The surface that this binder covered was assembled from separate stretches of the target chain: the N-terminus, a central loop running into a helix, and a loop near the C-terminus. The target was a DUF2316 family protein from an uncultured Methanobrevibacter species, and the binder was a 94-residue minibinder.

Target sequence: MLTQQQIEKTKNELEENFKKTNLTIDGIADELKCSPEYLKRVFNLNSLRIEDPWILRNFLIDYLTQNNTEISPFTALVGNCEDYIFLDSTYINKGEIIE

Starting binder sequence: NNRKYKVAGLDVWVNGNGDFILMILLKRNGKPVAVVYFLAKDEDDLTEAEFLHIVNKSGKKLTEKEKDDLIENGREAVEEYADELKELIEEALQ

This is the structural model for those sequences.
């Protein structure tokens, strides 16, 4: 469960890490197999699936880590997604967004 | 009875639009079968919640009839557990 405060903070954390990538929305959307318009919904935590922010989070962490860039920590999307029964961890781990 | 599945868990996520995603975990014979997801716009009338999607937890392919039954059981659960879901919503809004 994410509270209203956690939603707003998570939006900021996603945006902050995105800025560190120097990638474009179009470039990330291509990697995640979704439209740029849908990816903007994911950044606003207005996606159809609660898993989609986890997919974006994982992409940002992996990209920044591979480029030796310090990650702005996430405070709500934390821990192992396999431990939360309400998340589809198989879908998250595939790393592609189905809109 | 018509209720083949039991409600084994409830959760709520407030999305970035301020709407409520209601999550209903259903079990049969003590084993998870699915999570059913509904979108509610008003915590005071959850019976108007719209079906979003379903996640299969059973490890088997679900037939279309089984999916329809799970969705119906999910709708019944939203009504039956409306007070509990409203409590979760109120906690999430803090």
């Amino acid at each position: 469960m994410l509270t209203q405060q956690q939603i707003e903070k998570t939006k900021n954390e996603l945006e902050e890490n995105f800025k560190k990538t120097n990638l474009t929305i179009d470039g990330i959307a291509d990697e995640l197999k979704c439209s740029p318009e849908y990816l903007k919904r994911v950044f606003n935590l207005n996606s159809l699936r609660i898993e989609d922010p986890w997919i974006l989070r994982n992409f940002l962490i992996d990209y920044l880590t591979q480029n030796n860039t310090e990650i702005s920590p996430f405070t709500a999307l934390v821990g192992n997604c396999e431990d939360y029964i309400f998340l589809d961890s198989t879908y998250i781990n595939k790393g592609e967004i189905i809109e | 009875n018509n209720r083949k599945y039991k409600v084994a868990g409830l959760d709520v996520w407030v999305n970035g639009n301020g709407d409520f995603i209601l999550m209903i975990l259903l079990k049969r014979n003590g084993k998870p079968v699915a999570v059913v997801y509904f979108l509610a716009k008003d915590e005071d009338d959850l019976t108007e919640a719209e079906f979003l999607h379903i996640v299969n937890k059973s490890g088997k392919k679900l037939t279309e009839k089984e999916k329809d039954d799970l969705i119906e059981n999910g709708r019944e659960a939203v009504e039956e557990y409306a007070d509990e879901l409203k409590e979760l919503i109120e906690e999430a809004l803090q």

Every structure and binding outcome here came from computation, and none was measured.

At the start, the binder's first strand ran past target M1, L2 and I50. Its second and third strands met target F86, while the fourth strand and the following loop reached target R49 and the stretch from I85 to D88. The end of the binder's helix lay beside target M1 and Q4. Each candidate carried one change to the binder and was compared with the incumbent, the best design up to that point.

The D11E candidate showed greatly reduced predicted binding. On the binder's first strand, aspartate had rested against target M1 and F86 and formed hydrogen bonds with the M1 backbone and target Y84. Glutamate kept all of this except the bond to Y84. Since the charge was the same, the extra methylene may have been awkward to accommodate.

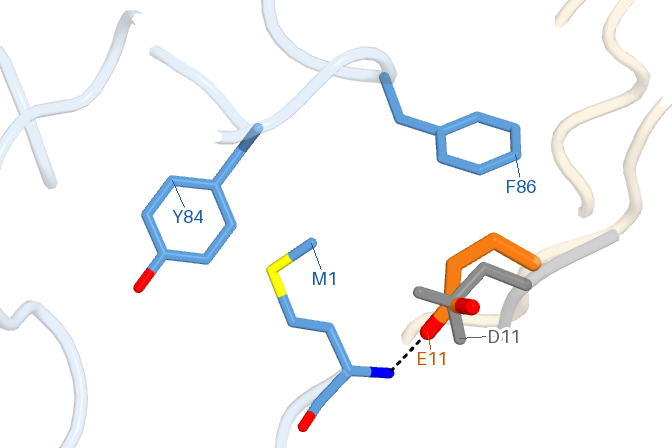
D11E is shown with target M1, Y84 and F86, with the old side chain in gray, the new one in orange and target residues in blue. Here and below, any dashes link polar atoms that lie close in one sampled model; the description keeps to bonds found in a majority of the models.

With W13Y, binding was expected to fall far below the incumbent's. The first-strand tryptophan had lain against target L2, I50 and P53, and tyrosine no longer reached P53. Binder D11 also lost its bond to target Y84, and binder L25 its contact with target I85. The smaller ring probably covered this nonpolar patch less well.

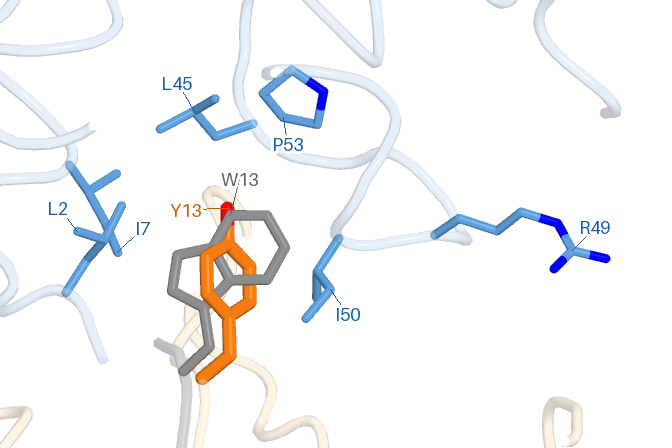
W13Y is shown with target L2, I7, L45, R49, I50 and P53.

Set against the incumbent, L25M was predicted to bind about equally well. Leucine on the second strand had touched target I85 and F86, whereas methionine touched only I85, and binder K57 lost its side-chain packing with that isoleucine. New hydrogen bonds from the backbones of binder V14 and G16 to target L2 and K11, respectively, may have offset these losses. The starting design stayed in place.

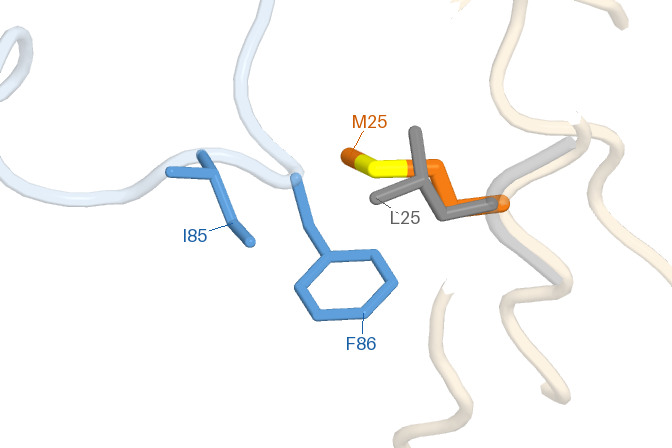
L25M is shown with target I85 and F86.

I'd call D11M a loser for predicted binding. Methionine preserved the packing against target M1 and F86 but could not reproduce aspartate's hydrogen bonds. Binder I21 lost target I50, and gains elsewhere, including a hydrogen bond from binder Y37 to target E51, did not make up the difference. The contacts did not explain why this cost less than the more conservative glutamate.

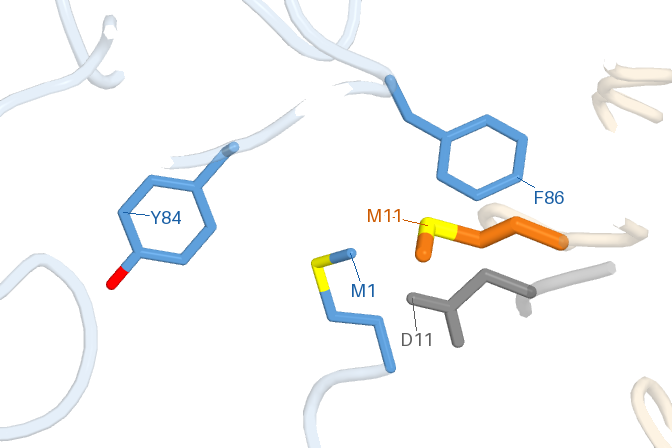
D11M is shown with target M1, Y84 and F86.

E91D, placed in the incumbent, left predicted binding about where it was. Near the end of the binder's helix, glutamate had only grazed target M1 and T3, and the shorter aspartate grazed T3 alone. There was apparently little to lose, and the change was not kept.

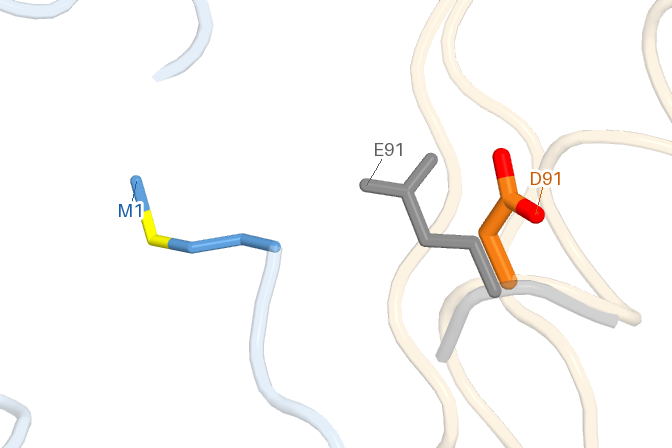
E91D is shown with target M1.

The F20I candidate showed improved predicted binding and became the incumbent. Neither side chain at this second-strand position made lasting contact with the target, so the effect was presumably indirect. Isoleucine favors strand geometry and may have adjusted how the sheet sat. Binder W13 gained contact with target L45, and binder N15 settled against target N46 and hydrogen-bonded to its backbone. Meanwhile binder I21 left target I50, and binder D11 lost its bond to target Y84, which suggested that this bond alone could not account for the earlier results at position 11.

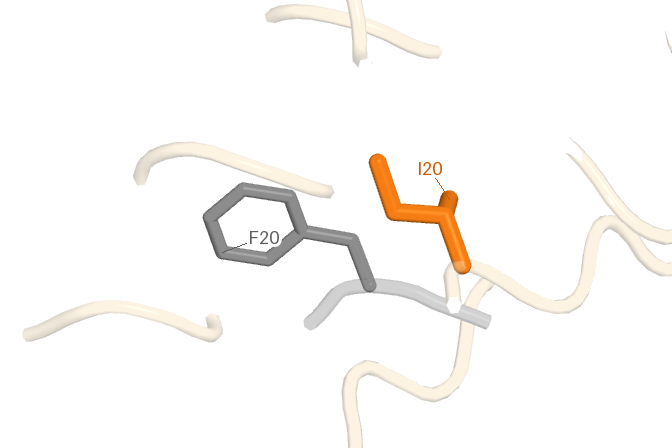
F20I is shown, with no target residue near enough to be drawn.

When E91D was tried on the new incumbent, binding was expected to decrease. Here the glutamate lay properly against target M1, while aspartate only brushed it. A change that had been neutral now seemed to remove a useful contact, a reminder that a substitution has to be judged in its current background.

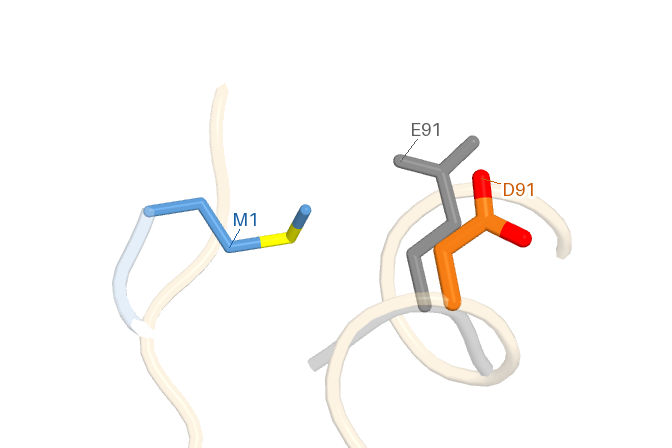
E91D in the F20I background is shown with target M1.

E91T and the incumbent came out about even in modelled binding. Threonine maintained the contact with target M1, binder L88 joined it there, and binder Q94 formed a backbone hydrogen bond with target Q4. Touching the methionine therefore seemed to matter more than carrying a negative charge. The incumbent was retained.

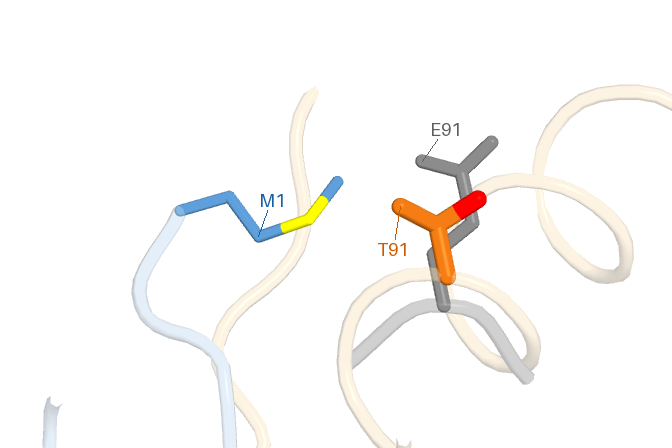
E91T is shown with target M1.

I'd count A92Y a heavy loser in the predictions. Alanine at the helix end had sat against target M1, with its backbone hydrogen-bonded to target Q4. Tyrosine spread over target M1, L2 and T3 and bonded to the backbones of M1 and L2, but the links to Q4 vanished, as did binder E91's contact with M1. The bulky ring probably displaced a close fit that its new contacts could not replace.

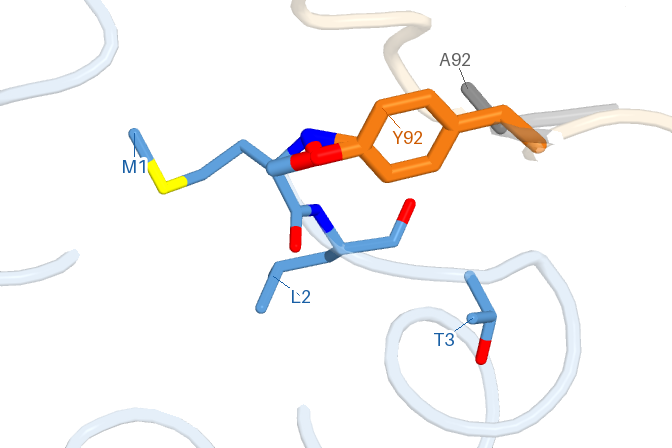
A92Y is shown with target M1, L2 and T3.

Putting D11S into the incumbent shifted predicted binding unfavorably. Serine still touched target F86 but lost both the packing against target M1 and the bond to its backbone, although binder Y37 gained a hydrogen bond to target E51. With longer, nonpolar and shorter replacements all faring worse, the site appeared to prefer aspartate's particular combination of reach and polarity.

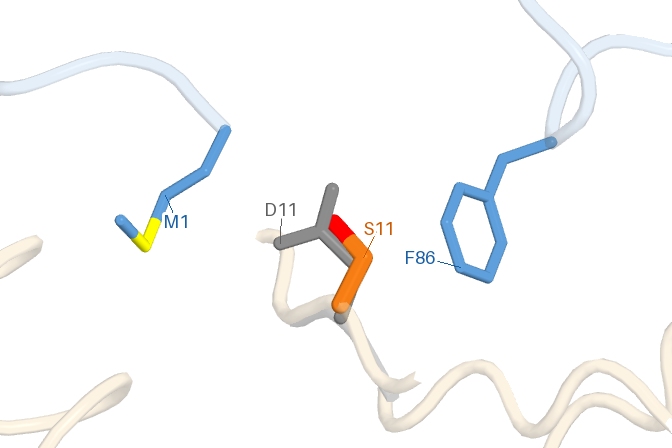
D11S is shown with target M1 and F86.

The H53D candidate showed sharply reduced predicted binding. Histidine on the binder's fourth strand had leaned against target R49, and aspartate replaced that contact with a salt bridge. Charge pairing looks attractive, but an exposed salt bridge competes with water, and aspartate is a poor strand former. The ring's broad contact with arginine may simply have been worth more.

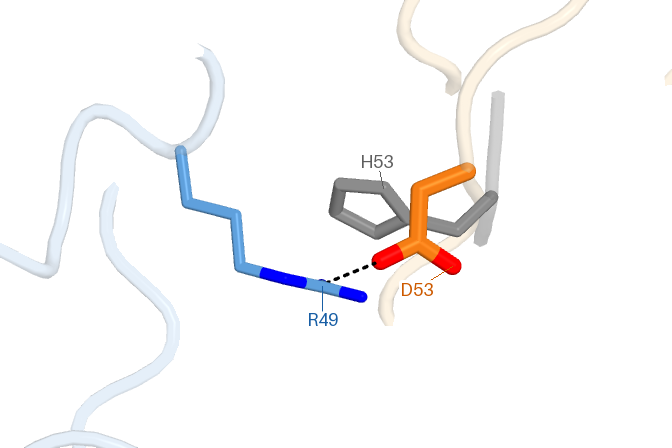
H53D is shown with target R49.

With L93D, binding was expected to stay level with the incumbent's. At the tip of the binder's helix, leucine and aspartate each made only glancing contact with target Q4. This was consistent with a peripheral position able to accept a charge, and leucine was retained.

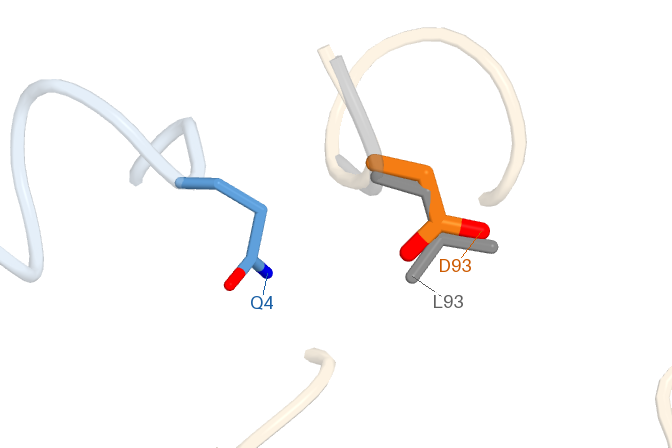
L93D is shown with target Q4.

Compared with the incumbent, A92V was predicted to bind more weakly. Valine kept the contact with target M1 and the backbone-to-backbone bond with target Q4, but the additional hydrogen bond from the binder's backbone to Q4 disappeared. Taken with tyrosine, this suggested that extra bulk at position 92 disturbed the helix's approach to Q4, with the larger residue costing more.

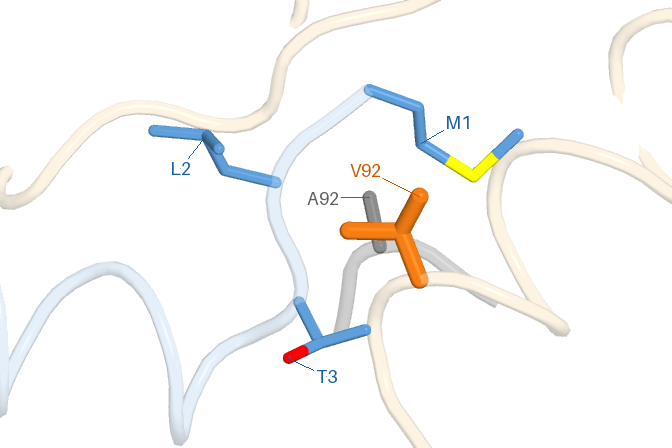
A92V is shown with target M1, L2 and T3.

I'd call I21W neutral for predicted binding. In the incumbent, this second-strand isoleucine rested on target L48. Tryptophan held that contact and added a hydrogen bond to the L48 backbone, while binder Y37 bonded to target E51. However, binder N15 lost its hold on target N46 and S47. The gains and losses plausibly cancelled, and isoleucine stayed.

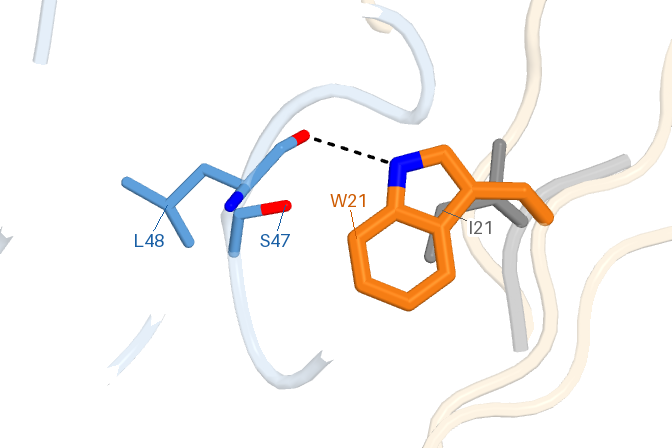
I21W is shown with target S47 and L48.

L93T, introduced into the incumbent, moved predicted binding downward. Threonine skimmed target Q4 just as leucine and aspartate had, so the contacts offered no explanation for the drop.

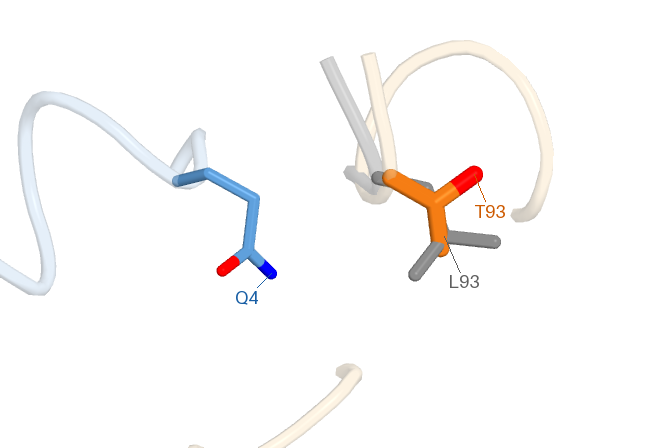
L93T is shown with target Q4.

The L39E candidate showed weaker predicted binding. Leucine on the third strand had been in marginal contact with target L48, and glutamate made no persistent contact with the target. So small a loss hardly explained the result, though a charge may have been unwelcome at this nonpolar edge.

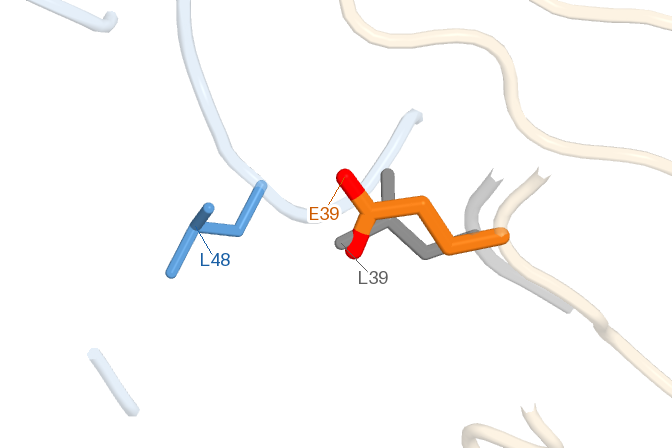
L39E is shown with target L48.

With Y37R, binding was expected to rise far above the incumbent's, and the change was carried forward. Tyrosine on the third strand had hydrogen-bonded to the backbone of target F86. Arginine preserved that bond and added a salt bridge with target E51, linking the central and C-terminal parts of the site. Binder W13 also gained contact with target I7 and a bond to the backbone of target S47, while binder G16 lost a bond to target N46. Tyrosine had reached E51 in some earlier candidates without a net benefit, so arginine's charge probably mattered. Unlike the salt bridge in H53D, this one came without sacrificing the position's existing contact.

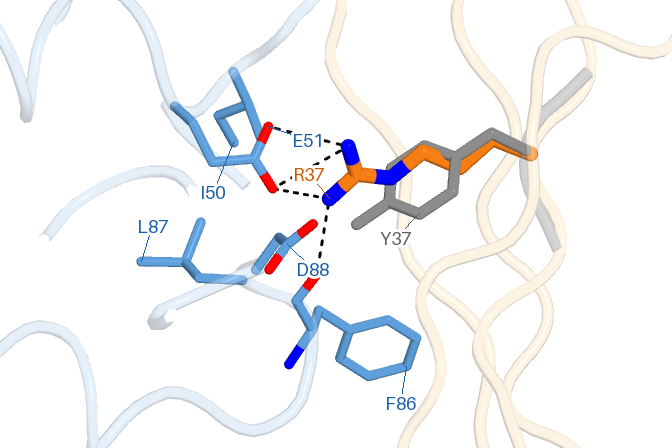
Y37R is shown with target I50, E51, F86, L87 and D88.

Against this incumbent, K57P was modelled as the weaker binder. From the loop after the fourth strand, lysine had lain along target I85 and hydrogen-bonded to the backbones of target I85 and L87. Proline, which has neither the reach nor a hydrogen-bond donor, lost these interactions and may also have constrained the loop.

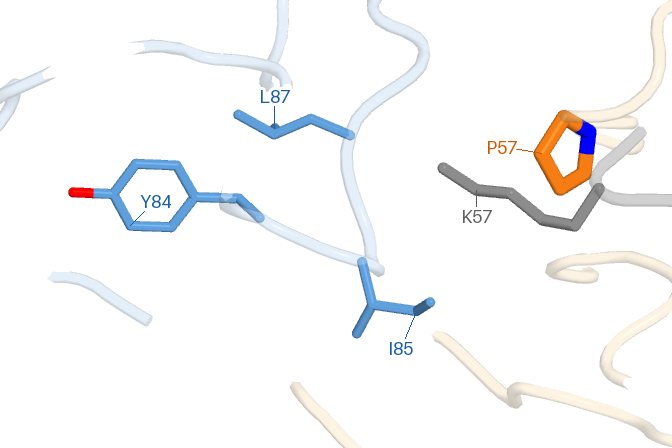
K57P is shown with target Y84, I85 and L87.

I'd rate I21L a loser by a wide predicted margin. Leucine gave up the contact with target L48 and only brushed target I50. Binder W13 lost target I7 and S47, and binder N15 lost its bond to the backbone of target N46. New contacts from binder G16 to target N46 and from binder R37 to target I50 did not compensate. Isoleucine and the tolerated tryptophan had both reached L48, so that contact may have helped seat the sheet.

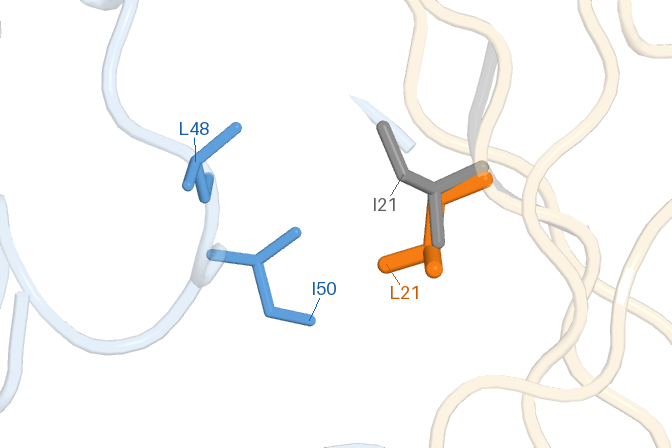
I21L is shown with target L48 and I50.

The best design overall was F20I/Y37R. It was predicted to bind far better than the starting design, and its interface was modelled with confidence.

Final binder sequence: NNRKYKVAGLDVWVNGNGDIILMILLKRNGKPVAVVRFLAKDEDDLTEAEFLHIVNKSGKKLTEKEKDDLIENGREAVEEYADELKELIEEALQ

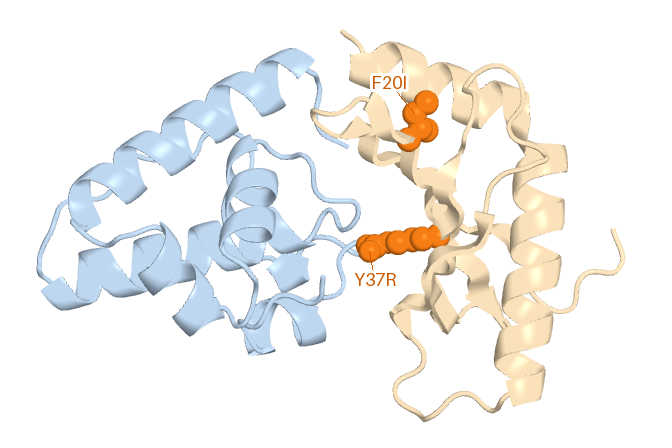
The final complex is shown with the target in pale blue, the binder in pale orange and the side chains changed by F20I/Y37R as orange spheres.

The predictions favored a binder that combined nonpolar coverage with well-placed polar side chains. Binder position 13 called for a large aromatic, with tryptophan covering target L2, I7, L45 and I50, and position 21 for a hydrophobic residue able to reach target L48. Binder M23, L25 and V35 surrounded target F86, although of these only position 25 was varied. The favored polar residues were arginine at binder position 37 for target E51 and the F86 backbone, aspartate at 11 for the target M1 backbone, and lysine at 57 for the backbones of target I85 and L87. Histidine at 53 suited target R49. On the binder's helix, position 92 was best kept small, and either glutamate or threonine at 91 could meet target M1. Behind the interface, isoleucine was preferred to phenylalanine at binder position 20.

The predictions argued against bulk at binder position 92, acidic residues at 39 or 53, proline at 57 and threonine at 93. They also discouraged treating similar side chains as interchangeable, since D11E, W13Y and I21L were among the costliest changes.